Q: The target is a bacterial organic solvent tolerance-like N-terminal domain-containing protein, with this sequence: MEARKKENLVIFRGDVVAQQKDYTLYSRELHVYYADGQEIKEMIATGDVRIVQSDKVATGEKAVYTKVNRAVVLTGNPQVEQDCDVVKGEKIIIYLDEDKSVVEGSGDNRVTVIMHPKDEKTKAKCR

The starting design is a 64-residue minibinder: GNNYSPYGAKAYIYFDEERDDYVAILERPDGTKEEVPARRLPDGTIIVEIFAPPVEVYIERYLQ

Here is the predicted structure of the unmutated complex.
């Protein structure tokens, strides 16, 4: 039981809040893997994960950030919500440098977009 | 390879004034385009389901 001691690992538990750029991540647990130069190599967040950027909120069960890809991969019933519109899939990839998201479905799970008409007064009651 | 590459499909969802309704267009990586059905629920909610490889979704009201 010694494998993780060699990976420069820090574990946060409880009400985790982590920020990078204009993104804020909330989760129950966060595992941060460092390279030898104190540089973050990978982060794994689990438990009611929420990633907030301005008026966009992404949610799921697990999020994995890697420095190599500069991207967060969100899984576990992932969705992105903006102003009451929702996009759901099996996997959502958030590219931090390009400020864009790509949604992936599968044979059993389509990419689903749920939205409201542009000027409908019930827009604020979309929950 | 890059399984989550930007080479996936793109879905554009916008309001068509001539139809007075929302339209969803799927552009596949080979450049072909097709209209994807949009379902309108009684409360005005619009649902679009895309059975395609990875897709980047563009909703007109956020393209600024």
């Amino acid at each position: 039981m010694e494998a993780r001691k060699k990976e420069n690992l820090v574990i946060f538990r409880g009400d985790v809040v982590a920020q990078q750029k204009d993104y804020t991540l909330y989760s129950r647990e966060l595992h941060v893997y460092y390279a030898d130069g104190q540089e973050i190599k990978e982060m794994i967040a689990t438990g009611d994960v929420r990633i907030v950027q301005s008026d966009k909120v992404a949610t799921g069960e697990k999020a994995v950030y890697t420095k190599v890809n500069r991207a967060v991969v969100l899984t576990g019933n992932p969705q992105v919500e903006q102003d009451c519109d929702v996009v759901k899939g099996e996997k959502i990839i958030i590219y931090l440098d390009e400020d864009k998201s790509v949604v992936e479905g599968s044979g059993d799970n389509r990419v689903t977009v749920i939205m409201h008409p542009k000027d409908e007064k019930t827009k604020a009651k979309c929950r | 390879g890059n399984n989550y590459s930007p080479y996936g499909a793109k879905a554009y969802i916008y309001f068509d004034e001539e139809r007075d309704d929302y339209v969803a267009i799927l552009e596949r990586p080979d450049g072909t385009k097709e209209e994807v059905p949009a379902r309108r629920l009684p409360d005005g909610t619009i649902i679009v389901e895309i059975f395609a490889p990875p897709v980047e979704v563009y909703i007109e009201r956020y393209l600024q």

How does it sit?

A: Structures and binding outcomes here are all computed, not measured. Residues numbered up to 64 are the binder's, and higher ones are the target's. On the binder's fifth strand, Ile46, Val48 and Ile50 form backbone hydrogen bonds with Met115, Val113 and Val111. On its sixth, Val55 pairs with Val103. Ile13, Tyr22, Val57 and Ile59 cover nonpolar target side chains, while Glu49 and Arg61 form salt bridges with Arg110 and Asp85. This is the first baseline, the design each mutant is built from and compared with until one beats it.

Q: Does Glu49Gln/Ile50Arg/Val57Arg bind more tightly than the baseline?

A: No, far less tightly by prediction, and it has no reliable pose. Glu49 loses the charge for its salt bridge, and arginines replace Ile50, beside Val111, and Val57, against Val87 and Val113. Charge probably suits these valines poorly, though no single swap can be blamed.

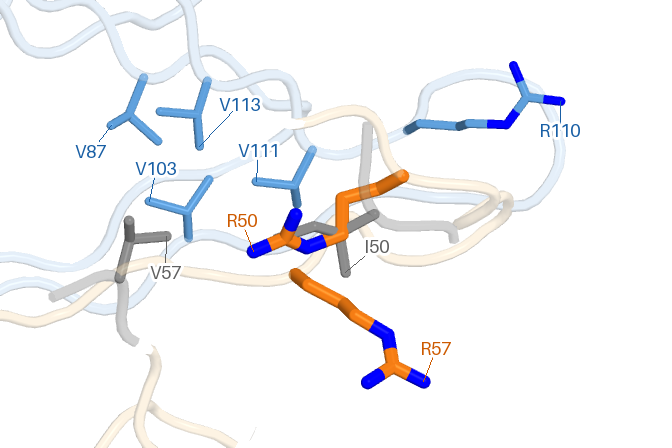
Val57Arg and Ile50Arg overlaid on the baseline pose near Val87, Val111 and Val113, with old side chains gray, new ones orange and target residues blue. Each close-up shows one of several predicted models, with close polar atoms joined by dashes; the description keeps to bonds found in a majority of the models.

Q: Is Glu56Val/Arg61His an upgrade?

A: No, a large predicted downgrade, with the placement uncertain. Glu56 lies against Lys100, and the loop residue Arg61 reaches both Asp85 and the His116 backbone. Histidine is shorter and mostly neutral, so it probably cannot do that job, and valine offers the lysine no opposite charge.

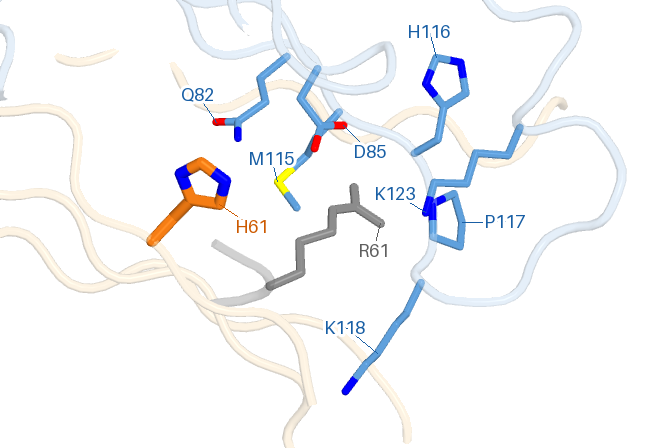
Arg61His overlaid on the baseline pose near Asp85 and His116.

Q: Which binds more strongly, Gly44Ala/Phe51Tyr/Pro54Glu or the baseline?

A: The mutant is predicted to be stronger and becomes the baseline. Ala44 rests on Pro117, which glycine only grazes. Tyr51 keeps phenylalanine's contact with Arg110 and adds Asp108. Glu54 stays against Glu104 despite their like charges, and Pro53 gains a backbone hydrogen bond to Gly105. Lost are the Glu49 salt bridge, Ile46's packing on Met115 and Tyr62's bond to the Gln82 backbone. The credit cannot be divided from this mutant alone.

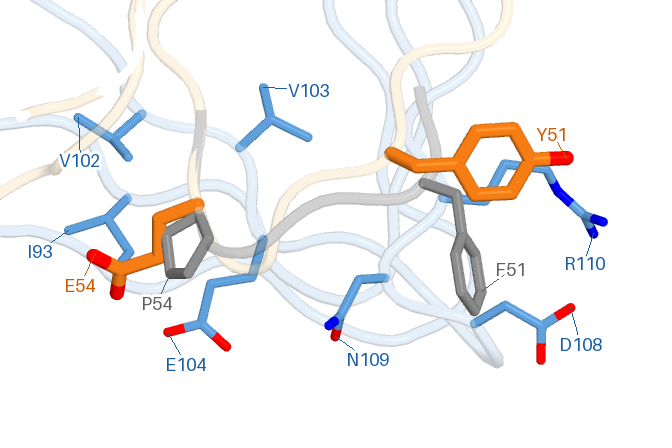
Pro54Glu and Phe51Tyr near Glu104, Asp108 and Arg110.

Q: Does Glu49Gln alone tighten binding?

A: No, predicted binding is weaker. Glutamine lies against Arg110 just as glutamate does. Even without a salt bridge in this baseline, a negative charge near the arginine seems useful.

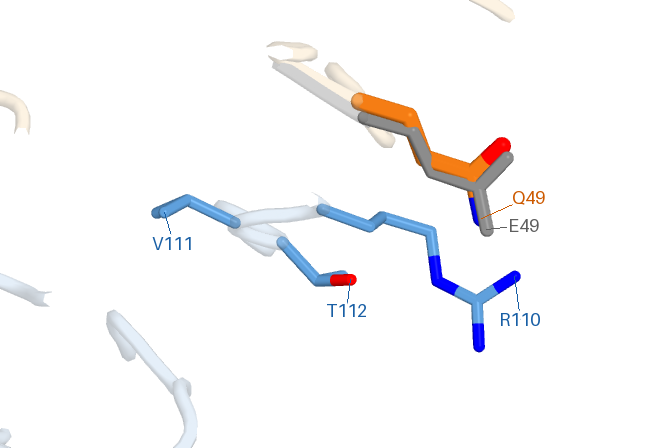
Glu49Gln beside Arg110.

Q: Is Asp43Phe an upgrade?

A: No, a steep computed downgrade, with no dependable pose. Asp43, in a loop, forms a salt bridge with Lys125 in this baseline. Phenylalanine cannot, and it may also disturb the turn.

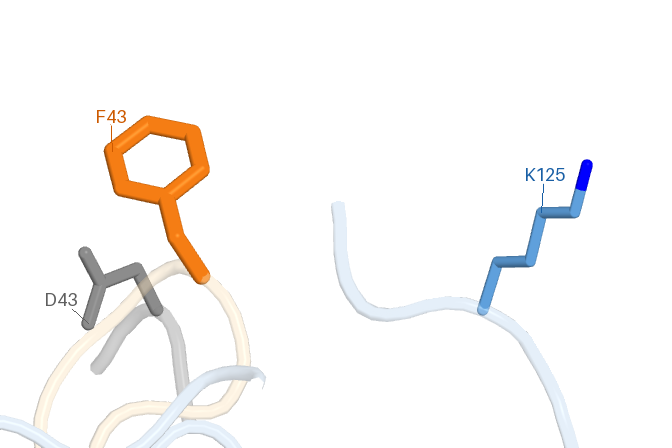
Asp43Phe near Lys125.

Q: How does Ile13Phe/Arg40Met/Glu56Phe rank against the baseline?

A: The baseline is predicted to bind much more strongly, and the mutant's position is unresolved. Ile13, on the first strand, covers Val113 and Met115, where a ring may be too bulky. Phe56 removes the acid beside Lys100. Arg40 has no consistent target contact to lose.

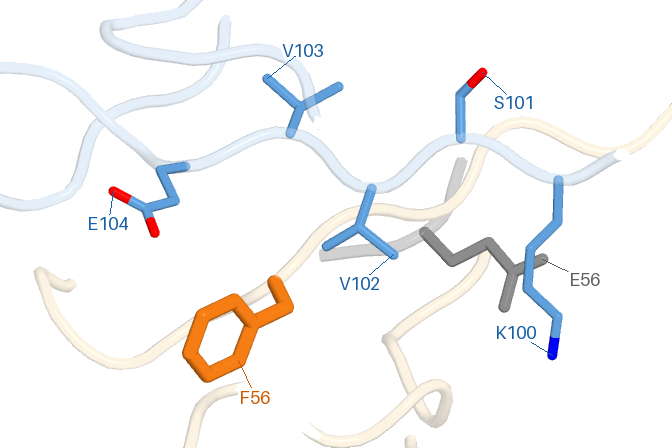
Glu56Phe overlaid on the baseline pose near Lys100.

Q: Does Tyr7Trp/Ile50Val/Ile59Phe bind more tightly?

A: No, it is modelled as far weaker and does not dock convincingly. The loop residue Tyr7 touches Tyr95, and Ile59 touches Asp85. Both grow, while Ile50 shrinks within the paired strand. Any of these could spoil the fit.

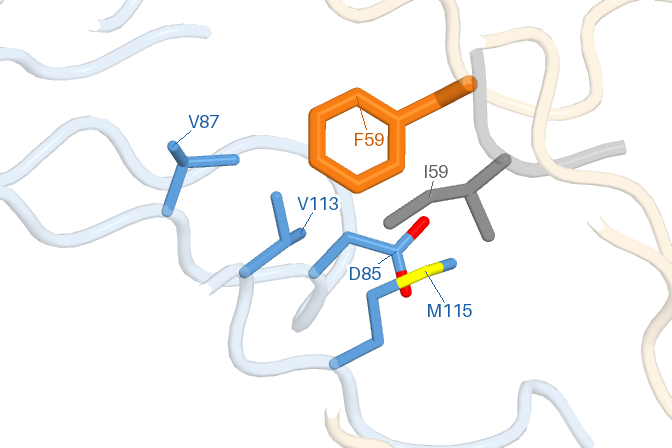
Ile59Phe near Asp85, Val87, Val113 and Met115.

Q: Is Tyr51Gln/Glu54Pro/Arg61Leu an upgrade?

A: No, a large predicted downgrade, without a trustworthy pose. It removes the ring against Asp108 and Arg110, restores the original proline beside Glu104, and puts leucine where arginine bridges to Asp85. That also ends a like-charge approach to Lys118, but any relief appears outweighed.

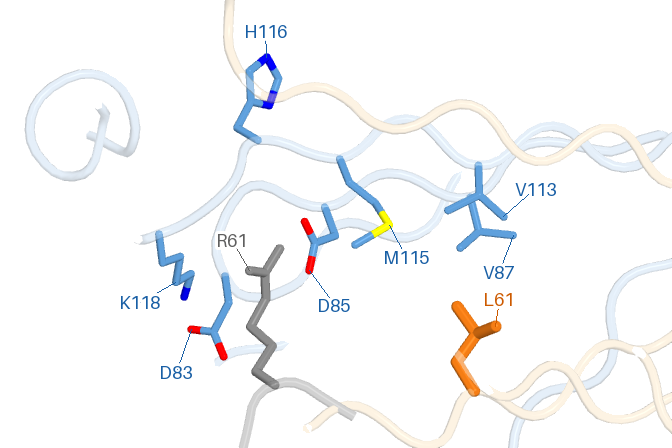
Arg61Leu overlaid on the baseline pose near Asp85 and Lys118.

Q: Which is stronger, Ile46Val/Tyr51Asp or the baseline?

A: The baseline, by a wide predicted margin. Val46 keeps the backbone bond to Met115, and Glu49 regains its salt bridge, but Asp51 hardly reaches Arg110 and leaves Asp108. A broad ring may serve better here than a short acid, although Val46 could share the blame.

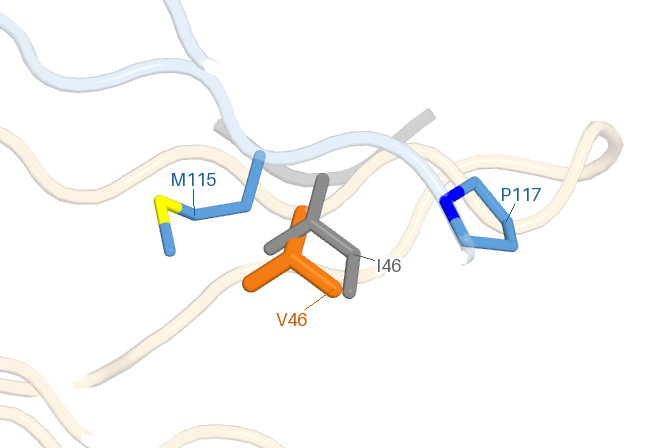
Ile46Val near Met115 and Pro117.

Q: Does Glu54Arg/Val57Trp bind more tightly?

A: No, the prediction is much weaker, with no settled arrangement. Arginine might be expected to suit Glu104 better than glutamate does. However, tryptophan replaces a small side chain against Val87, and crowding there could mask any benefit.

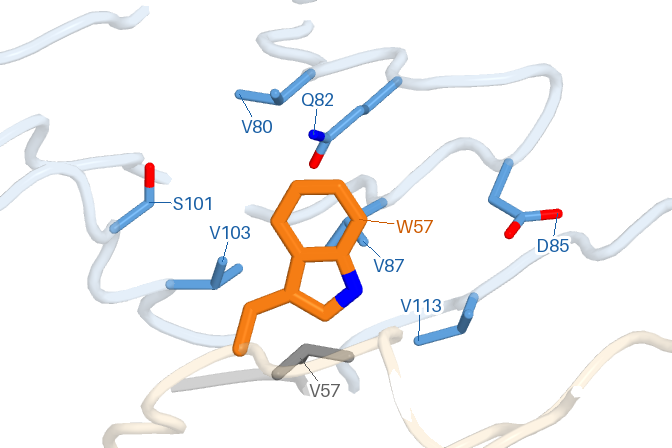
Val57Trp near Val87, Val103 and Val113.

Q: Is Glu49Tyr/Tyr51Gln/Val55Leu an upgrade?

A: No, a major computed downgrade, and its pose is doubtful. Both side chains on Arg110 change, losing the acid at 49 and the ring at 51. Val55 pairs with Val103 and touches Val111, and leucine is larger and generally less suited to strands.

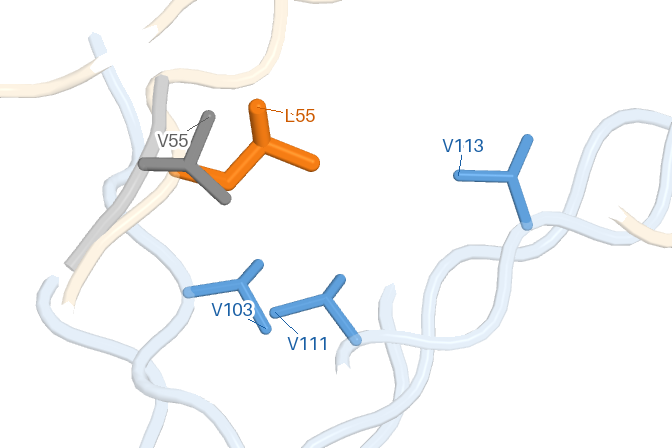
Val55Leu near Val103 and Val111.

Q: How does Ala44Gly rank against the baseline?

A: The mutant comes out stronger in the prediction and becomes the baseline. Glycine gives up the packing on Pro117, only brushing it and Met115, but Ile46 settles onto Met115 again. Perhaps the methyl group hinders that fit. The earlier gain therefore appears to come from Phe51Tyr, Pro54Glu or both.

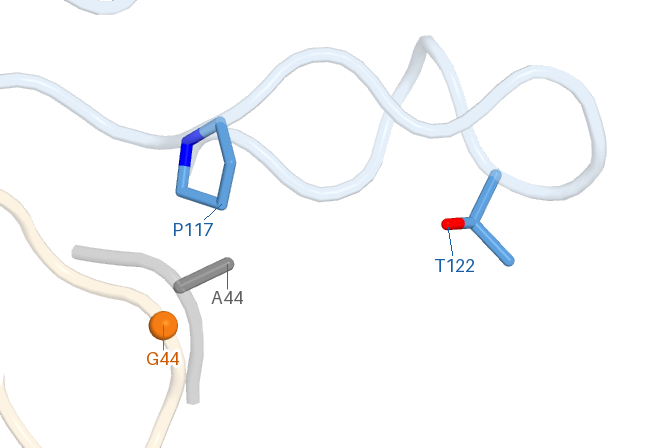
Ala44Gly near Pro117.

Q: Does Ile50Val alone bind more tightly?

A: No, less tightly by prediction. The backbone bond to Val111 remains, so the contacts do not explain the loss. Having one carbon fewer may leave the packing looser.

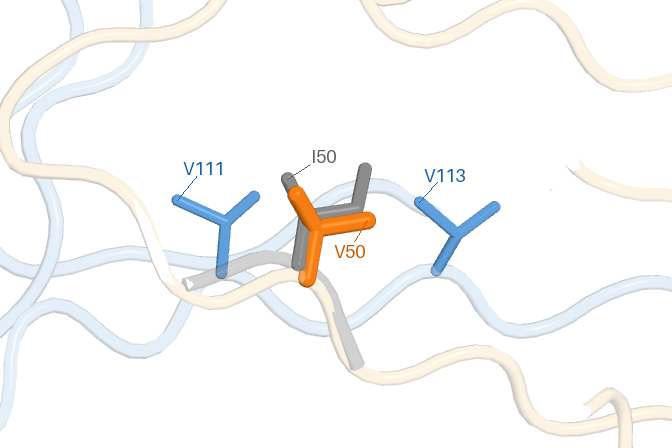
Ile50Val near Val111 and Val113.

Q: Is Ile50Met an upgrade?

A: No, a large predicted downgrade, although methionine keeps the backbone bond and adds packing on Val111. Since valine also falls short, this position seems to need both isoleucine's size and its branched shape.

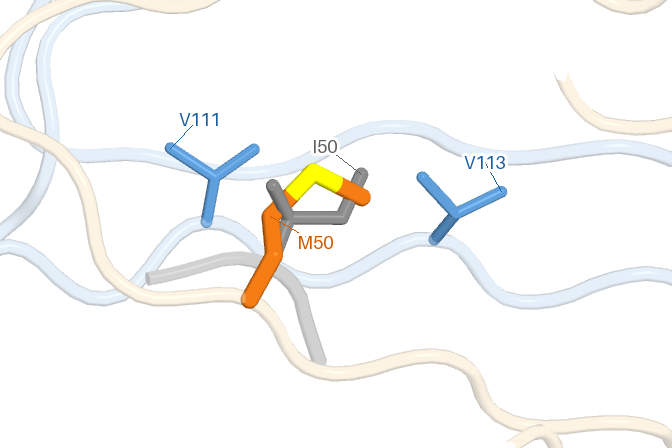
Ile50Met near Val111 and Val113.

Q: Which is stronger, Ala9Tyr/Tyr62Lys or the baseline?

A: The mutant has the stronger predicted binding and is the new baseline. Both positions are in loops, and neither holds a lasting target contact before or after, Tyr62 having lost its original ones. Arg61 gains a hydrogen bond to the Cys84 backbone, while Pro53 stops touching Asn109. The benefit may be indirect, and neither swap can claim it alone.

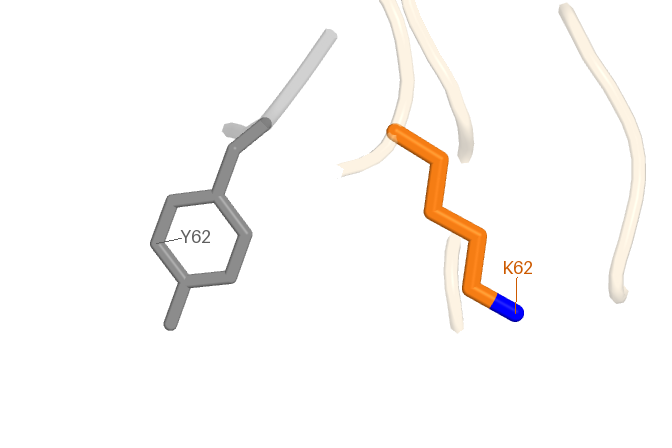
Tyr62Lys with the old binder overlaid on the new pose, and no target residue close enough to draw.

Q: Does Tyr51Ser/Glu54Asp/Ile59Phe bind more tightly?

A: No, it is predicted to be far weaker, with no clear placement. Serine removes the ring on Arg110, aspartate shortens the side chain against Val102 and Glu104, and phenylalanine adds bulk against Asp85 and Met115. Their effects cannot be separated.

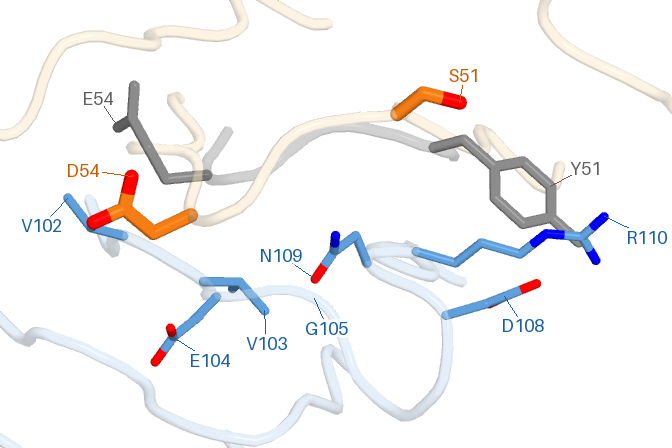
Glu54Asp and Tyr51Ser near Val102, Glu104 and Arg110.

Q: Is Gly44Asp/Ala52Gly an upgrade?

A: No, a sharp modelled downgrade. Asp44 only skims Met115 and Pro117, as glycine does. Gly52 loses alanine's backbone bond to Asn109 and just grazes Gly105. Glycine's flexibility may fray the strand's end, though the aspartate could also cost something.

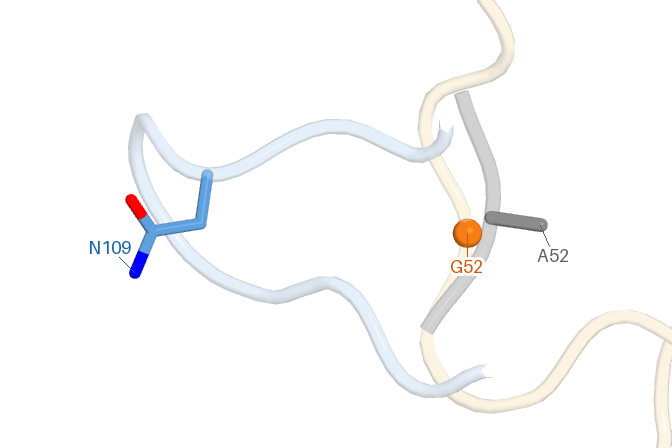
Ala52Gly near Asn109.

Q: How does Gln64Leu rank against the baseline?

A: They look equivalent in the prediction, so the baseline stays. The terminal glutamine barely reaches Glu120, whereas leucine lies against Gln82, and Thr45 gains contact with His116. But Arg61 loses its packing on Met115 and its bonds to the Cys84 and His116 backbones. Gains and losses seem to cancel.

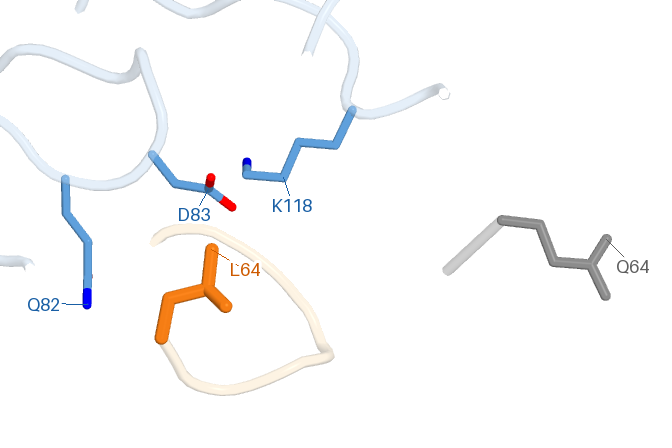
Gln64Leu near Gln82, with the old binder overlaid on the new pose.

Q: Does Val48Ser/Glu49Trp/Ile50Trp bind more tightly?

A: No, far less tightly by prediction, and no credible pose emerges. These residues pair with Val113, bridge to Arg110 and pair with Val111, respectively. A small polar residue followed by two bulky rings removes the charge and probably disrupts the strand's fit.

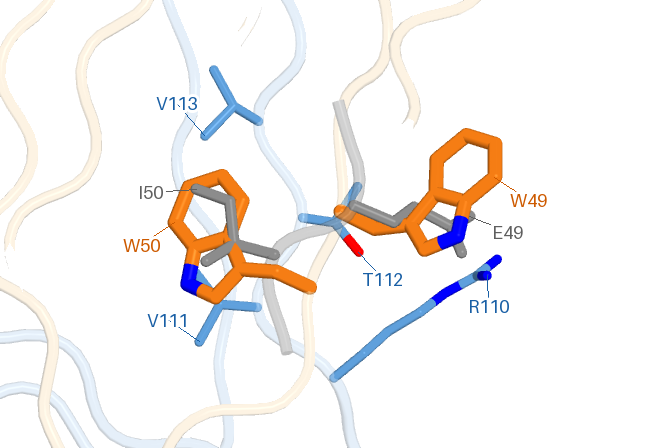
Ile50Trp and Glu49Trp near Arg110, Val111 and Val113.

Q: Which design is best overall?

A: The one carrying Ala9Tyr/Phe51Tyr/Pro54Glu/Tyr62Lys. It has a confidently modelled interface and is predicted to bind far better than the start: GNNYSPYGYKAYIYFDEERDDYVAILERPDGTKEEVPARRLPDGTIIVEIYAPEVEVYIERKLQ

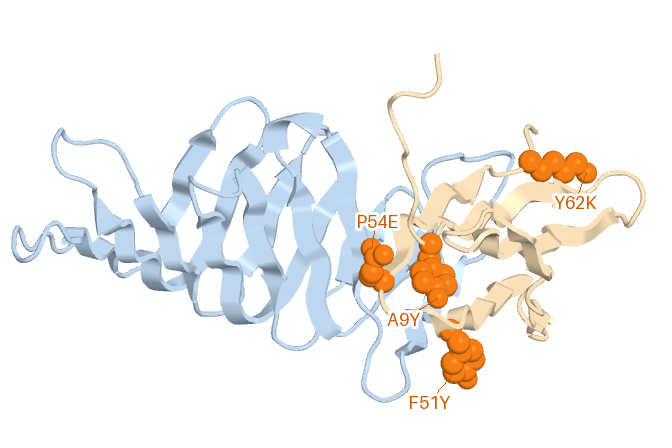
The final complex, with the target pale blue, the binder pale orange and side chains that differ from the start as orange spheres.

Q: What does this target want from a binder?

A: The predictions favor backbone pairing on two strands. Binder positions 46, 48, 50 and 52 bond to Met115, Val113, Val111 and Asn109, while 53 and 55 bond to Gly105 and Val103. Branched nonpolar side chains at 13, 55, 57 and 59, together with Tyr22, cover the target's valines and Met115. Position 50 prefers isoleucine to valine or methionine, and 44 prefers glycine to alanine.

Around that core, they favor glutamate at 49 and an aromatic ring at 51 for Arg110, aspartate at 43, and arginine at 61 for Asp85 and the nearby backbone. Tyr51 with Glu54, and Tyr9 with Lys62, are supported only as pairs.

They argue against removing the acids at 43 and 49 and, less certainly because those swaps come in groups, against bulky or charged residues in the nonpolar core, glycine at 52, or replacing Glu56 or Arg61. An added contact alone does not ensure better predicted binding.